Biochemist: The target is a bacterial CoA-binding domain-containing protein, with this sequence: MLIKGKSKEDKKEKVIISFIQKLGIVCLRSLEEYIKKSKIVKCYIIIPHPPHPNVINYAKNIGIVEMVFSSDFKKKIEEIKKIHSDSIIEIIDLEDFGEKNFMRDAV

The starting nanobody is: EVQLVESGGGLVQPGGSLTLSCAASGFTVSSNQMAWYRQAPGKKRELVAFIGYRGKTRYMDSVKGRFTISRDNAKNSVYLQMNSLRAEDTAVYYCAADLADIGTISWGQGTLVTVSS

Here is the predicted structure of the unmutated complex.
């Protein structure tokens, strides 16, 4: 799977742009499960400040997660969208995330 | 000191109902994401229900429409109302708090729910 900003031949890849004020482990576990059910090539988590080291380590172990530090979620989302203009983008407010609808799609 | 104390587990017949309670101390439930997990023998612990900072709820597919997570901020407690219980719901149920400020999940000791004829 590839993350591409400019490829002419790509099939569409899926990218998650997520955001939250304060990131914890339960939220990350839910996001990880969502990622496993989908062909997601990259997942950004926009947060205003670095979280606790345990949270950072958990996110690193997911492998495709990148933390981005910004207090201006809207501006940062638009910046990331430009990098991934050829991708299918899903925007997730992690405050409301807890196995969202992806666990329910097969019913 | 952070504590989570579950109660309300027991033996119930298929189709029955049960309410689990989780009393929290040492932190405020409304300021943290809270969840119920369950673990059946020989299985991995799995997320059952989740309630976020603003009160938004989510459920695993197999319990949607049957289980309801809620909280009572005045009692600093979280609940799981379980209706239309099935044999596959048999498990130890755990209350969990995502304590983001300390980067860990706090767990209760669990309460056993057995659904059997």
């Amino acid at each position: 799977m590839l993350i591409k900003g400019k490829s002419k031949e790509d099939k569409k890849e899926k990218v998650i742009i997520s955001f939250i004020q304060k990131l914890g482990i339960v939220c990350l576990r839910s996001l990880e499960e969502y990622i496993k059910k989908s062909k997601i090539v990259k997942c950004y988590i926009i947060i205003p400040h670095p979280p606790h080291p345990n949270v950072i380590n958990y996110a690193k172990n997911i492998g495709i997660v990148e933390m981005v530090f910004s207090s201006d979620f809207k501006k940062k989302i638009e910046e990331i969208k430009k990098i991934h203009s050829d991708s299918i983008i899903e925007i997730i407010d992690l405050e409301d995330f807890g196995e969202k609808n992806f666990m329910r799609d097969a019913v | 000191e952070v504590q989570l104390v579950e109660s309300g587990g027991g033996l119930v017949q298929p189709g029955g109902s049960l309410t689990l309670s989780c009393a929290a101390s040492g932190f405020t439930v409304s300021s943290n994401q809270m969840a119920w997990y369950r673990q059946a023998p020989g299985k991995k612990r799995e997320l059952v229900a989740f309630i976020g900072y603003r009160g938004k709820t989510r459920y695993m597919d197999s319990v949607k429409g049957r289980f309801t997570i809620s909280r009572d901020n005045a009692k600093n407690s979280v609940y799981l109302q379980m209706n239309s219980l099935r044999a596959e719901d048999t498990a130890v149920y755990y209350c969990a708090a995502d304590l983001a400020d300390i980067g860990t999940i706090s767990w209760g000791q669990g309460t056993l729910v057995t659904v059997s004829s």

Structural biologist: All the structures and binding effects here are computed, and it would take experiments to confirm them.

Biochemist: Numbering sequentially along each chain, what does the nanobody replacement D98N do?

Structural biologist: It is predicted to diminish binding, so D98 stays. This CDR3 aspartate lies against target G24, I25 and V26 and hydrogen-bonds to the backbone of I25 and V26. The mutant cannot be placed reliably, but a carboxylate may suit those backbone NH groups better than a neutral amide does.

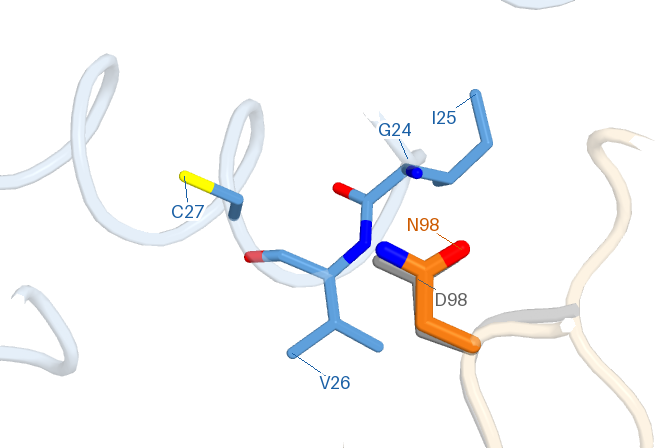
D98N is overlaid on the earlier design's pose, with the old side chain gray, the new one orange and target G24 to C27 blue. In every panel, a dashed line is a polar contact in that particular model; only those that persist from model to model count as bonds in the text.

Biochemist: What about Y53H + R54I in CDR2?

Structural biologist: Predicted affinity is about level, and the pair is not adopted. Originally both residues contact target E95, while Y53 hydrogen-bonds to the backbone of target K22 and R54 forms a salt bridge with target D93. The mutant's pose is uncertain, so I cannot say why it tolerates the change.

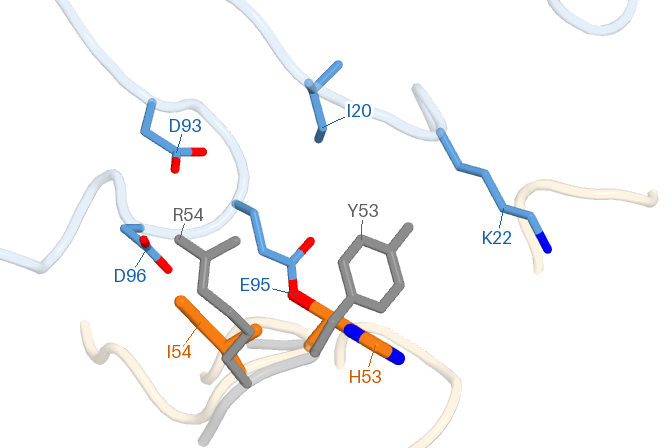
Y53H + R54I is shown near target K22, D93 and E95.

Biochemist: And K56Y + G103H?

Structural biologist: Computed binding goes down, leaving the start as the working design. There, K56 in CDR2 rests against target D96, and the backbone of G103 in CDR3 hydrogen-bonds to target N54. A ring might be awkward at either site, but the mutant has no dependable pose and the two effects cannot be separated.

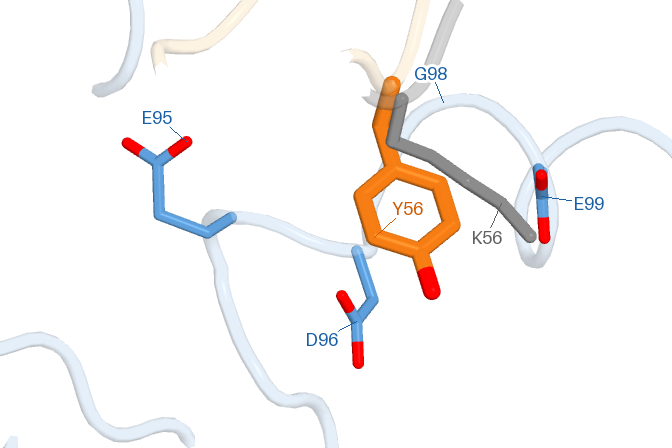
K56Y appears with target E95, D96, G98 and E99.

Biochemist: How does D98T + I102K fare?

Structural biologist: This mutant is predicted to bind more weakly and is set aside. It removes the aspartate that engages the backbone of target I25 and V26. It also puts a charge at CDR3 position 102, whose backbone bonds to target H52. Losing the carboxylate would fit with D98N, though the lysine may contribute, and the new contacts are unresolved.

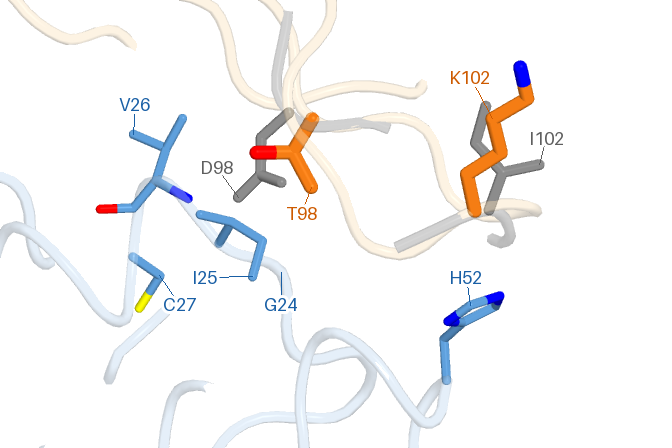
D98T + I102K is superimposed on the earlier pose beside target G24 to C27 and H52.

Biochemist: What happens with Q33S in CDR1?

Structural biologist: It is predicted to boost binding and joins the working design. The glutamine only grazes target I20, C27 and E95, and serine makes no consistent contact. Meanwhile, binder R54 gains a salt bridge with target E95. My inference is that a shorter side chain lets its neighbours settle more favorably around that glutamate.

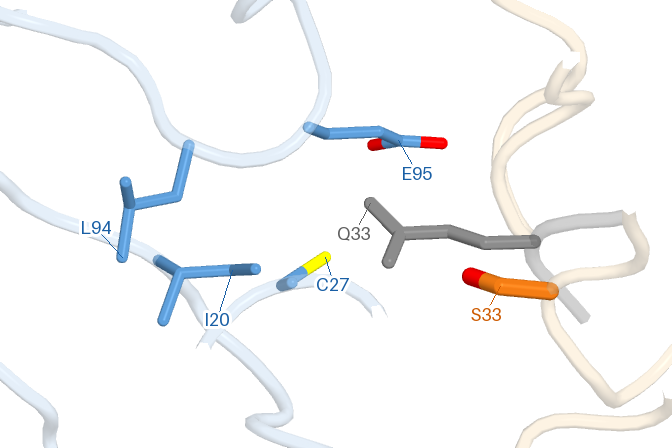
Q33S is drawn with target I20, C27, L94 and E95.

Biochemist: With S33 in place, what does A100Y do?

Structural biologist: Predicted affinity rises sharply, and Y100 is carried forward. Alanine at this CDR3 position contacts only target K22, whereas tyrosine spreads along the loop of K22, L23 and G24. Binder S31 loses a hydrogen bond to target K22, and binder Y53 loses its bonds to the backbone of target Q21 and K22. The ring's broad contact apparently outweighs those losses.

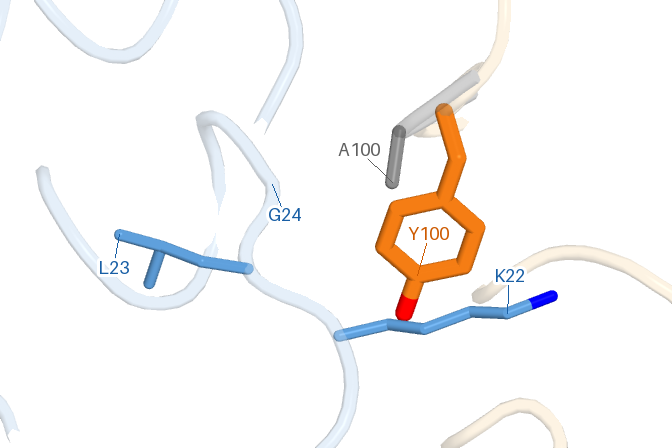
A100Y is shown beside target K22, L23 and G24.

Biochemist: What about I102T?

Structural biologist: It is predicted to be harmless, with no clear gain, so I102 stays. Both versions hydrogen-bond to target H52 and N54 through their backbone, which may be why a smaller, more polar side chain makes little difference. Elsewhere, binder R58 trades contact with target G98 for D96.

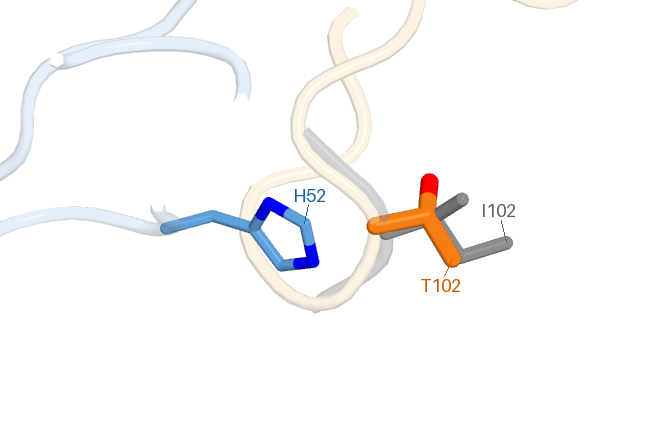
I102T appears next to target H52.

Biochemist: And R54L + R58H, back in CDR2?

Structural biologist: Computed binding hardly moves, and the working design keeps both arginines. L54 gives up the salt bridge to target E95 but bonds to it through its own backbone. R58 hydrogen-bonds to target S30 and the F97 backbone, while H58 bonds to the E95 backbone and lies along D96, F97 and G98. Binder F50 also gains contact with target E95, so the gains and losses plausibly cancel.

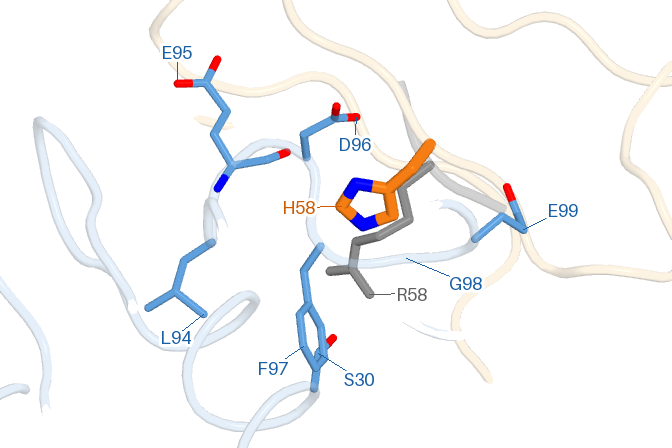
R58H is drawn with target S30 and the stretch from L94 to E99.

Biochemist: What is the effect of I102D?

Structural biologist: It is predicted to be harmful and is dropped. The backbone bonds to target H52 and N54 persist, so the contacts don't explain the result. Since threonine is tolerated, the cost may come from moving a charged group partly out of water.

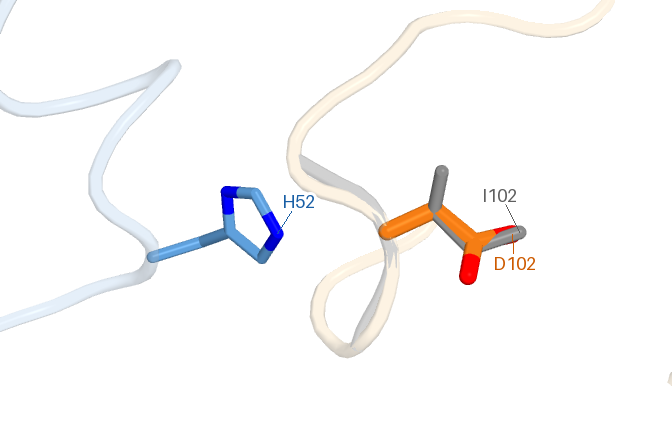
I102D is shown alongside target H52.

Biochemist: How does Y100G compare with the working design?

Structural biologist: Predicted affinity falls steeply, so the tyrosine remains. Its close contact with target K22 to G24 gives way to faint contacts with L23, G24, H52 and V55, and binder I102 loses its bond to target N54. Binder S31 and Y53 regain hydrogen bonds to the loop, and R54 gains a salt bridge to target D93. As with alanine, such polar contacts seem a poor substitute for the ring.

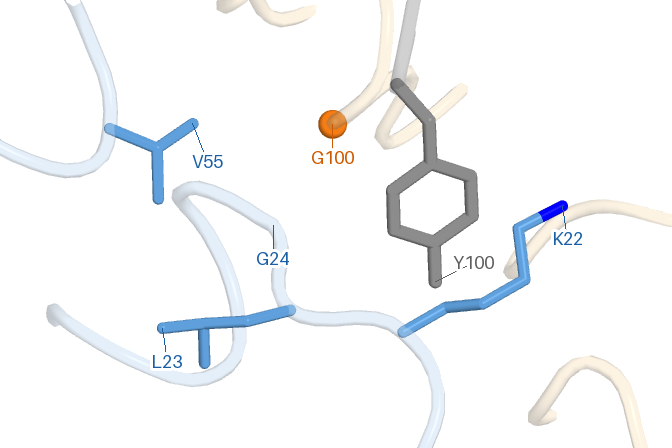
Y100G appears with target K22, L23, G24 and V55.

Biochemist: What about Y53Q + D101Y?

Structural biologist: The pair is predicted to bind far more weakly and is not kept. In the working design, Y53 leans on target K22 and bonds through its backbone to E95, while D101 in CDR3 just brushes target H52. Either removing a ring at 53 or adding one at 101 could be responsible, and there is no trustworthy pose to consult.

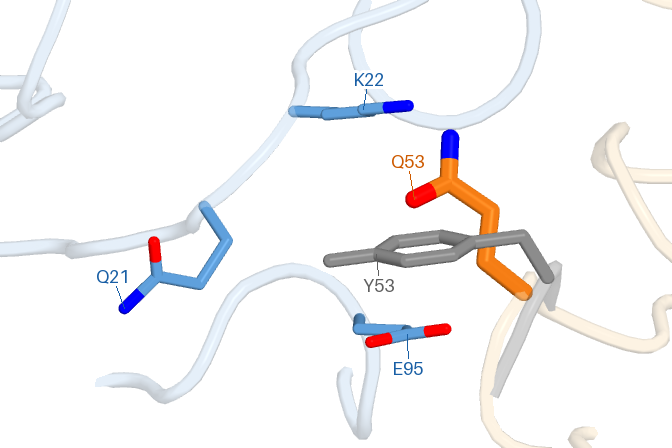
Y53Q is overlaid on the earlier pose near target Q21, K22 and E95.

Biochemist: And Y53M + Y59M?

Structural biologist: Computed binding drops a long way, so both CDR2 tyrosines stay. M53 preserves the contact with target K22 and the backbone bond to E95, and position 59 loses only a marginal approach to target G98 and E99. Those small differences don't account for so large a fall, and neither replacement can be singled out.

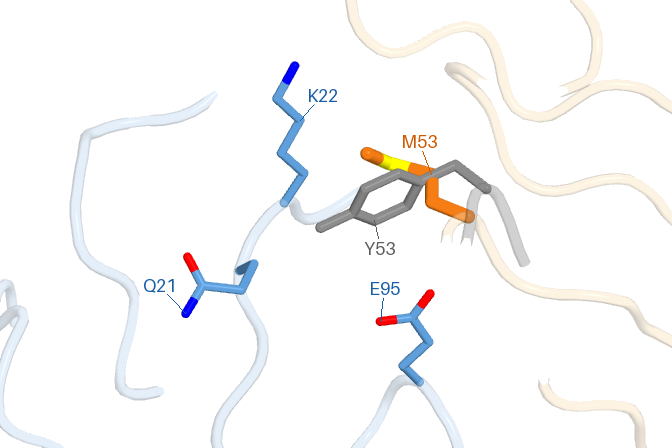
Y53M is drawn beside target Q21, K22 and E95.

Biochemist: What does G52K do?

Structural biologist: It is predicted to diminish binding greatly, and glycine is retained. This CDR2 residue sits just within reach of target E95, so a lysine might seem able to pair with the acid. Yet the mutant has no well-defined placement. There may be too little room for a long side chain, or the loop may need glycine's backbone freedom.

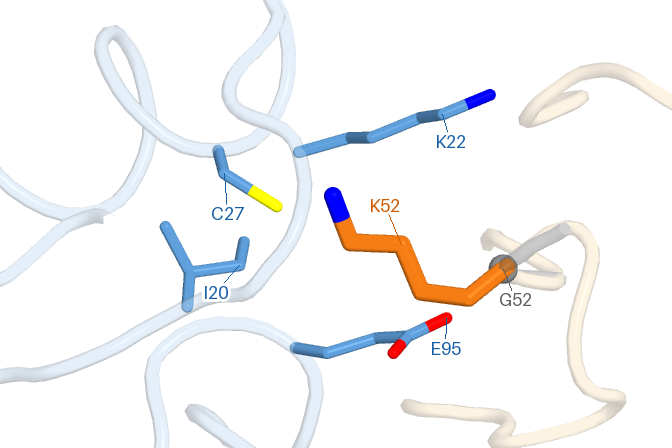
G52K is superimposed on the earlier pose among target I20, K22, C27 and E95.

Biochemist: And G103N in CDR3?

Structural biologist: That is predicted to be very harmful, leaving the working design unchanged. G103 skims target I25, H52, N54 and V55. Asparagine could crowd that surface or distort the loop beside the backbone bonds of binder I102, though the mutant's geometry is too uncertain to tell.

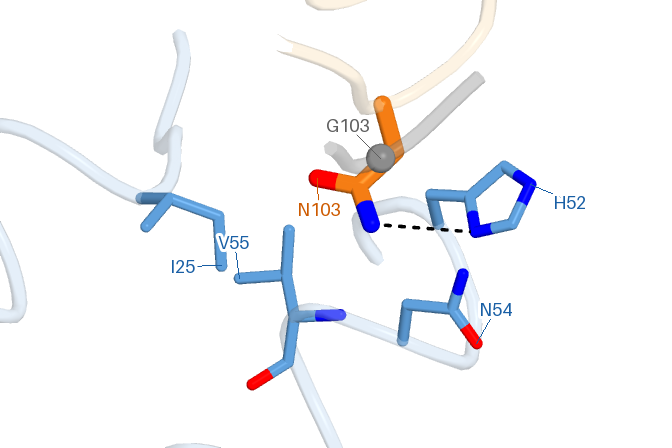
G103N is laid over the earlier pose with target I25, H52, N54 and V55.

Biochemist: How does F50I + D101T turn out?

Structural biologist: Predicted affinity falls, and neither replacement is kept. F50 in CDR2 covers target V26 and C27, whereas isoleucine reaches only V26, and binder R58 loses its bond to target S30. Position 101 has only slight contact with target H52 either way. Reduced coverage of the nonpolar helix surface is a plausible cause, but D101T cannot be excluded.

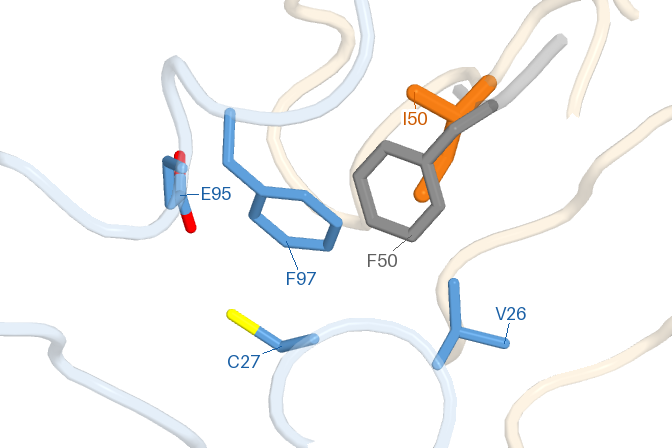
F50I is shown with target V26, C27, E95 and F97.

Biochemist: What about K56R + Y100L?

Structural biologist: This mutant is predicted to bind more weakly and is passed over. Arginine keeps the salt bridges that K56 makes to target D93 and D96, while shifting its packing from D96 to E95. Leucine contacts target K22 but misses L23 and G24. Among other shifts, binder Y53 regains its bond to the target K22 backbone and R58 loses its bond to target S30. Less loop coverage would fit the alanine and glycine results, although K56R may also matter.

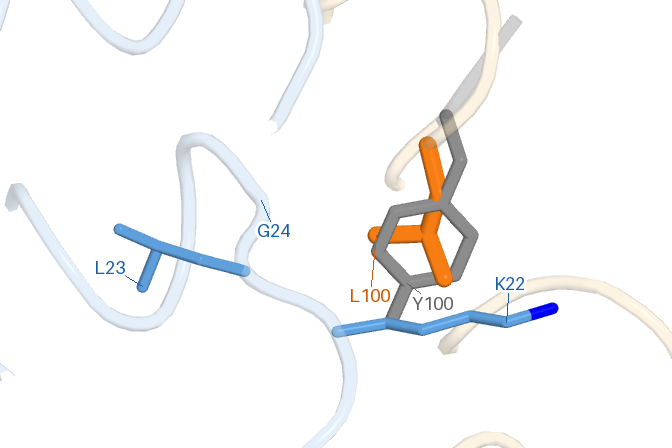
Y100L appears against target K22, L23 and G24.

Biochemist: And S33D + I102T?

Structural biologist: It is predicted to bind more tightly and becomes the working design. D33 lightly contacts target C27, where serine had no steady partner, and T102 keeps the backbone bonds to target H52 and N54. Binder framework residue Y37 gains contact with target V26, while binder R58 loses its contacts with target S30 and G98. I102T alone was neutral, which points to S33D or the combination, but the contacts offer no clear mechanism.

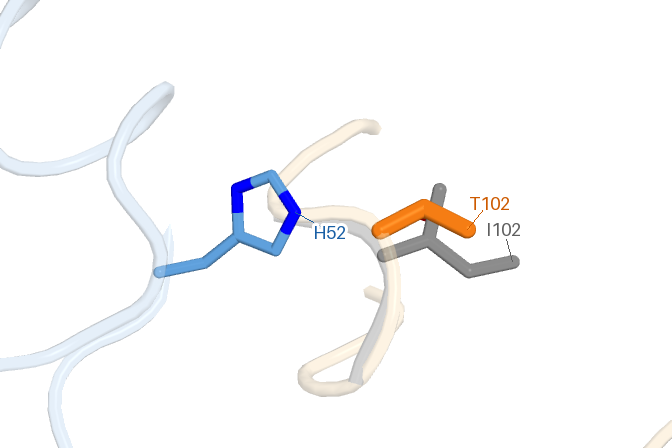
The I102T replacement of this pair is drawn beside target H52.

Biochemist: Which design comes out best overall?

Structural biologist: The one carrying Q33D + A100Y + I102T, which is predicted to bind far more tightly than the start and has a confidently modelled interface: EVQLVESGGGLVQPGGSLTLSCAASGFTVSSNDMAWYRQAPGKKRELVAFIGYRGKTRYMDSVKGRFTISRDNAKNSVYLQMNSLRAEDTAVYYCAADLYDTGTISWGQGTLVTVSS

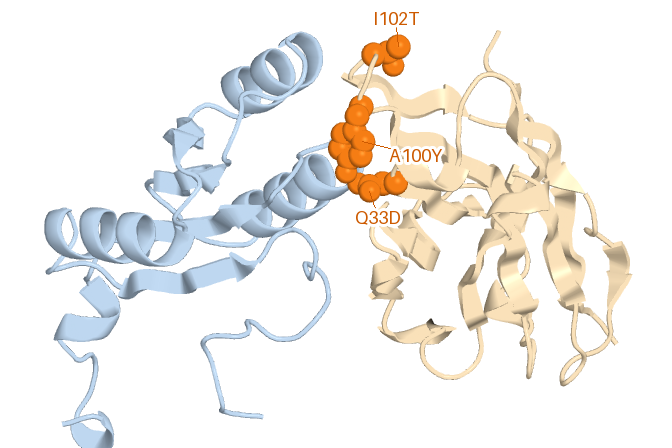
The whole final complex shows the target in pale blue and the binder in pale orange, with side chains that differ from the start as orange spheres.

Biochemist: So what does this target want from a binder?

Structural biologist: The predictions favor nonpolar cover around target V26, supplied by binder Y37, L47, F50 and I105, and an aspartate at binder 98 to meet the backbone of target I25 and V26. They strongly favor tyrosine's broad ring at binder 100, against target K22 and L23, with binder Y53 also resting on K22.

The target's acidic loop around E95 and D96 is met by binder R54, K56 and R58, though the arginines appear replaceable. Binder 33 does better with a short polar side chain than with glutamine. Binder 102 bonds through its backbone and accepts isoleucine or threonine.

The predictions argue against replacing D98, shrinking Y100, putting aspartate at 102, or giving G52 or G103 a sizeable side chain. They also suggest keeping F50 and being cautious with Y53 and Y59, although that evidence comes only from paired replacements.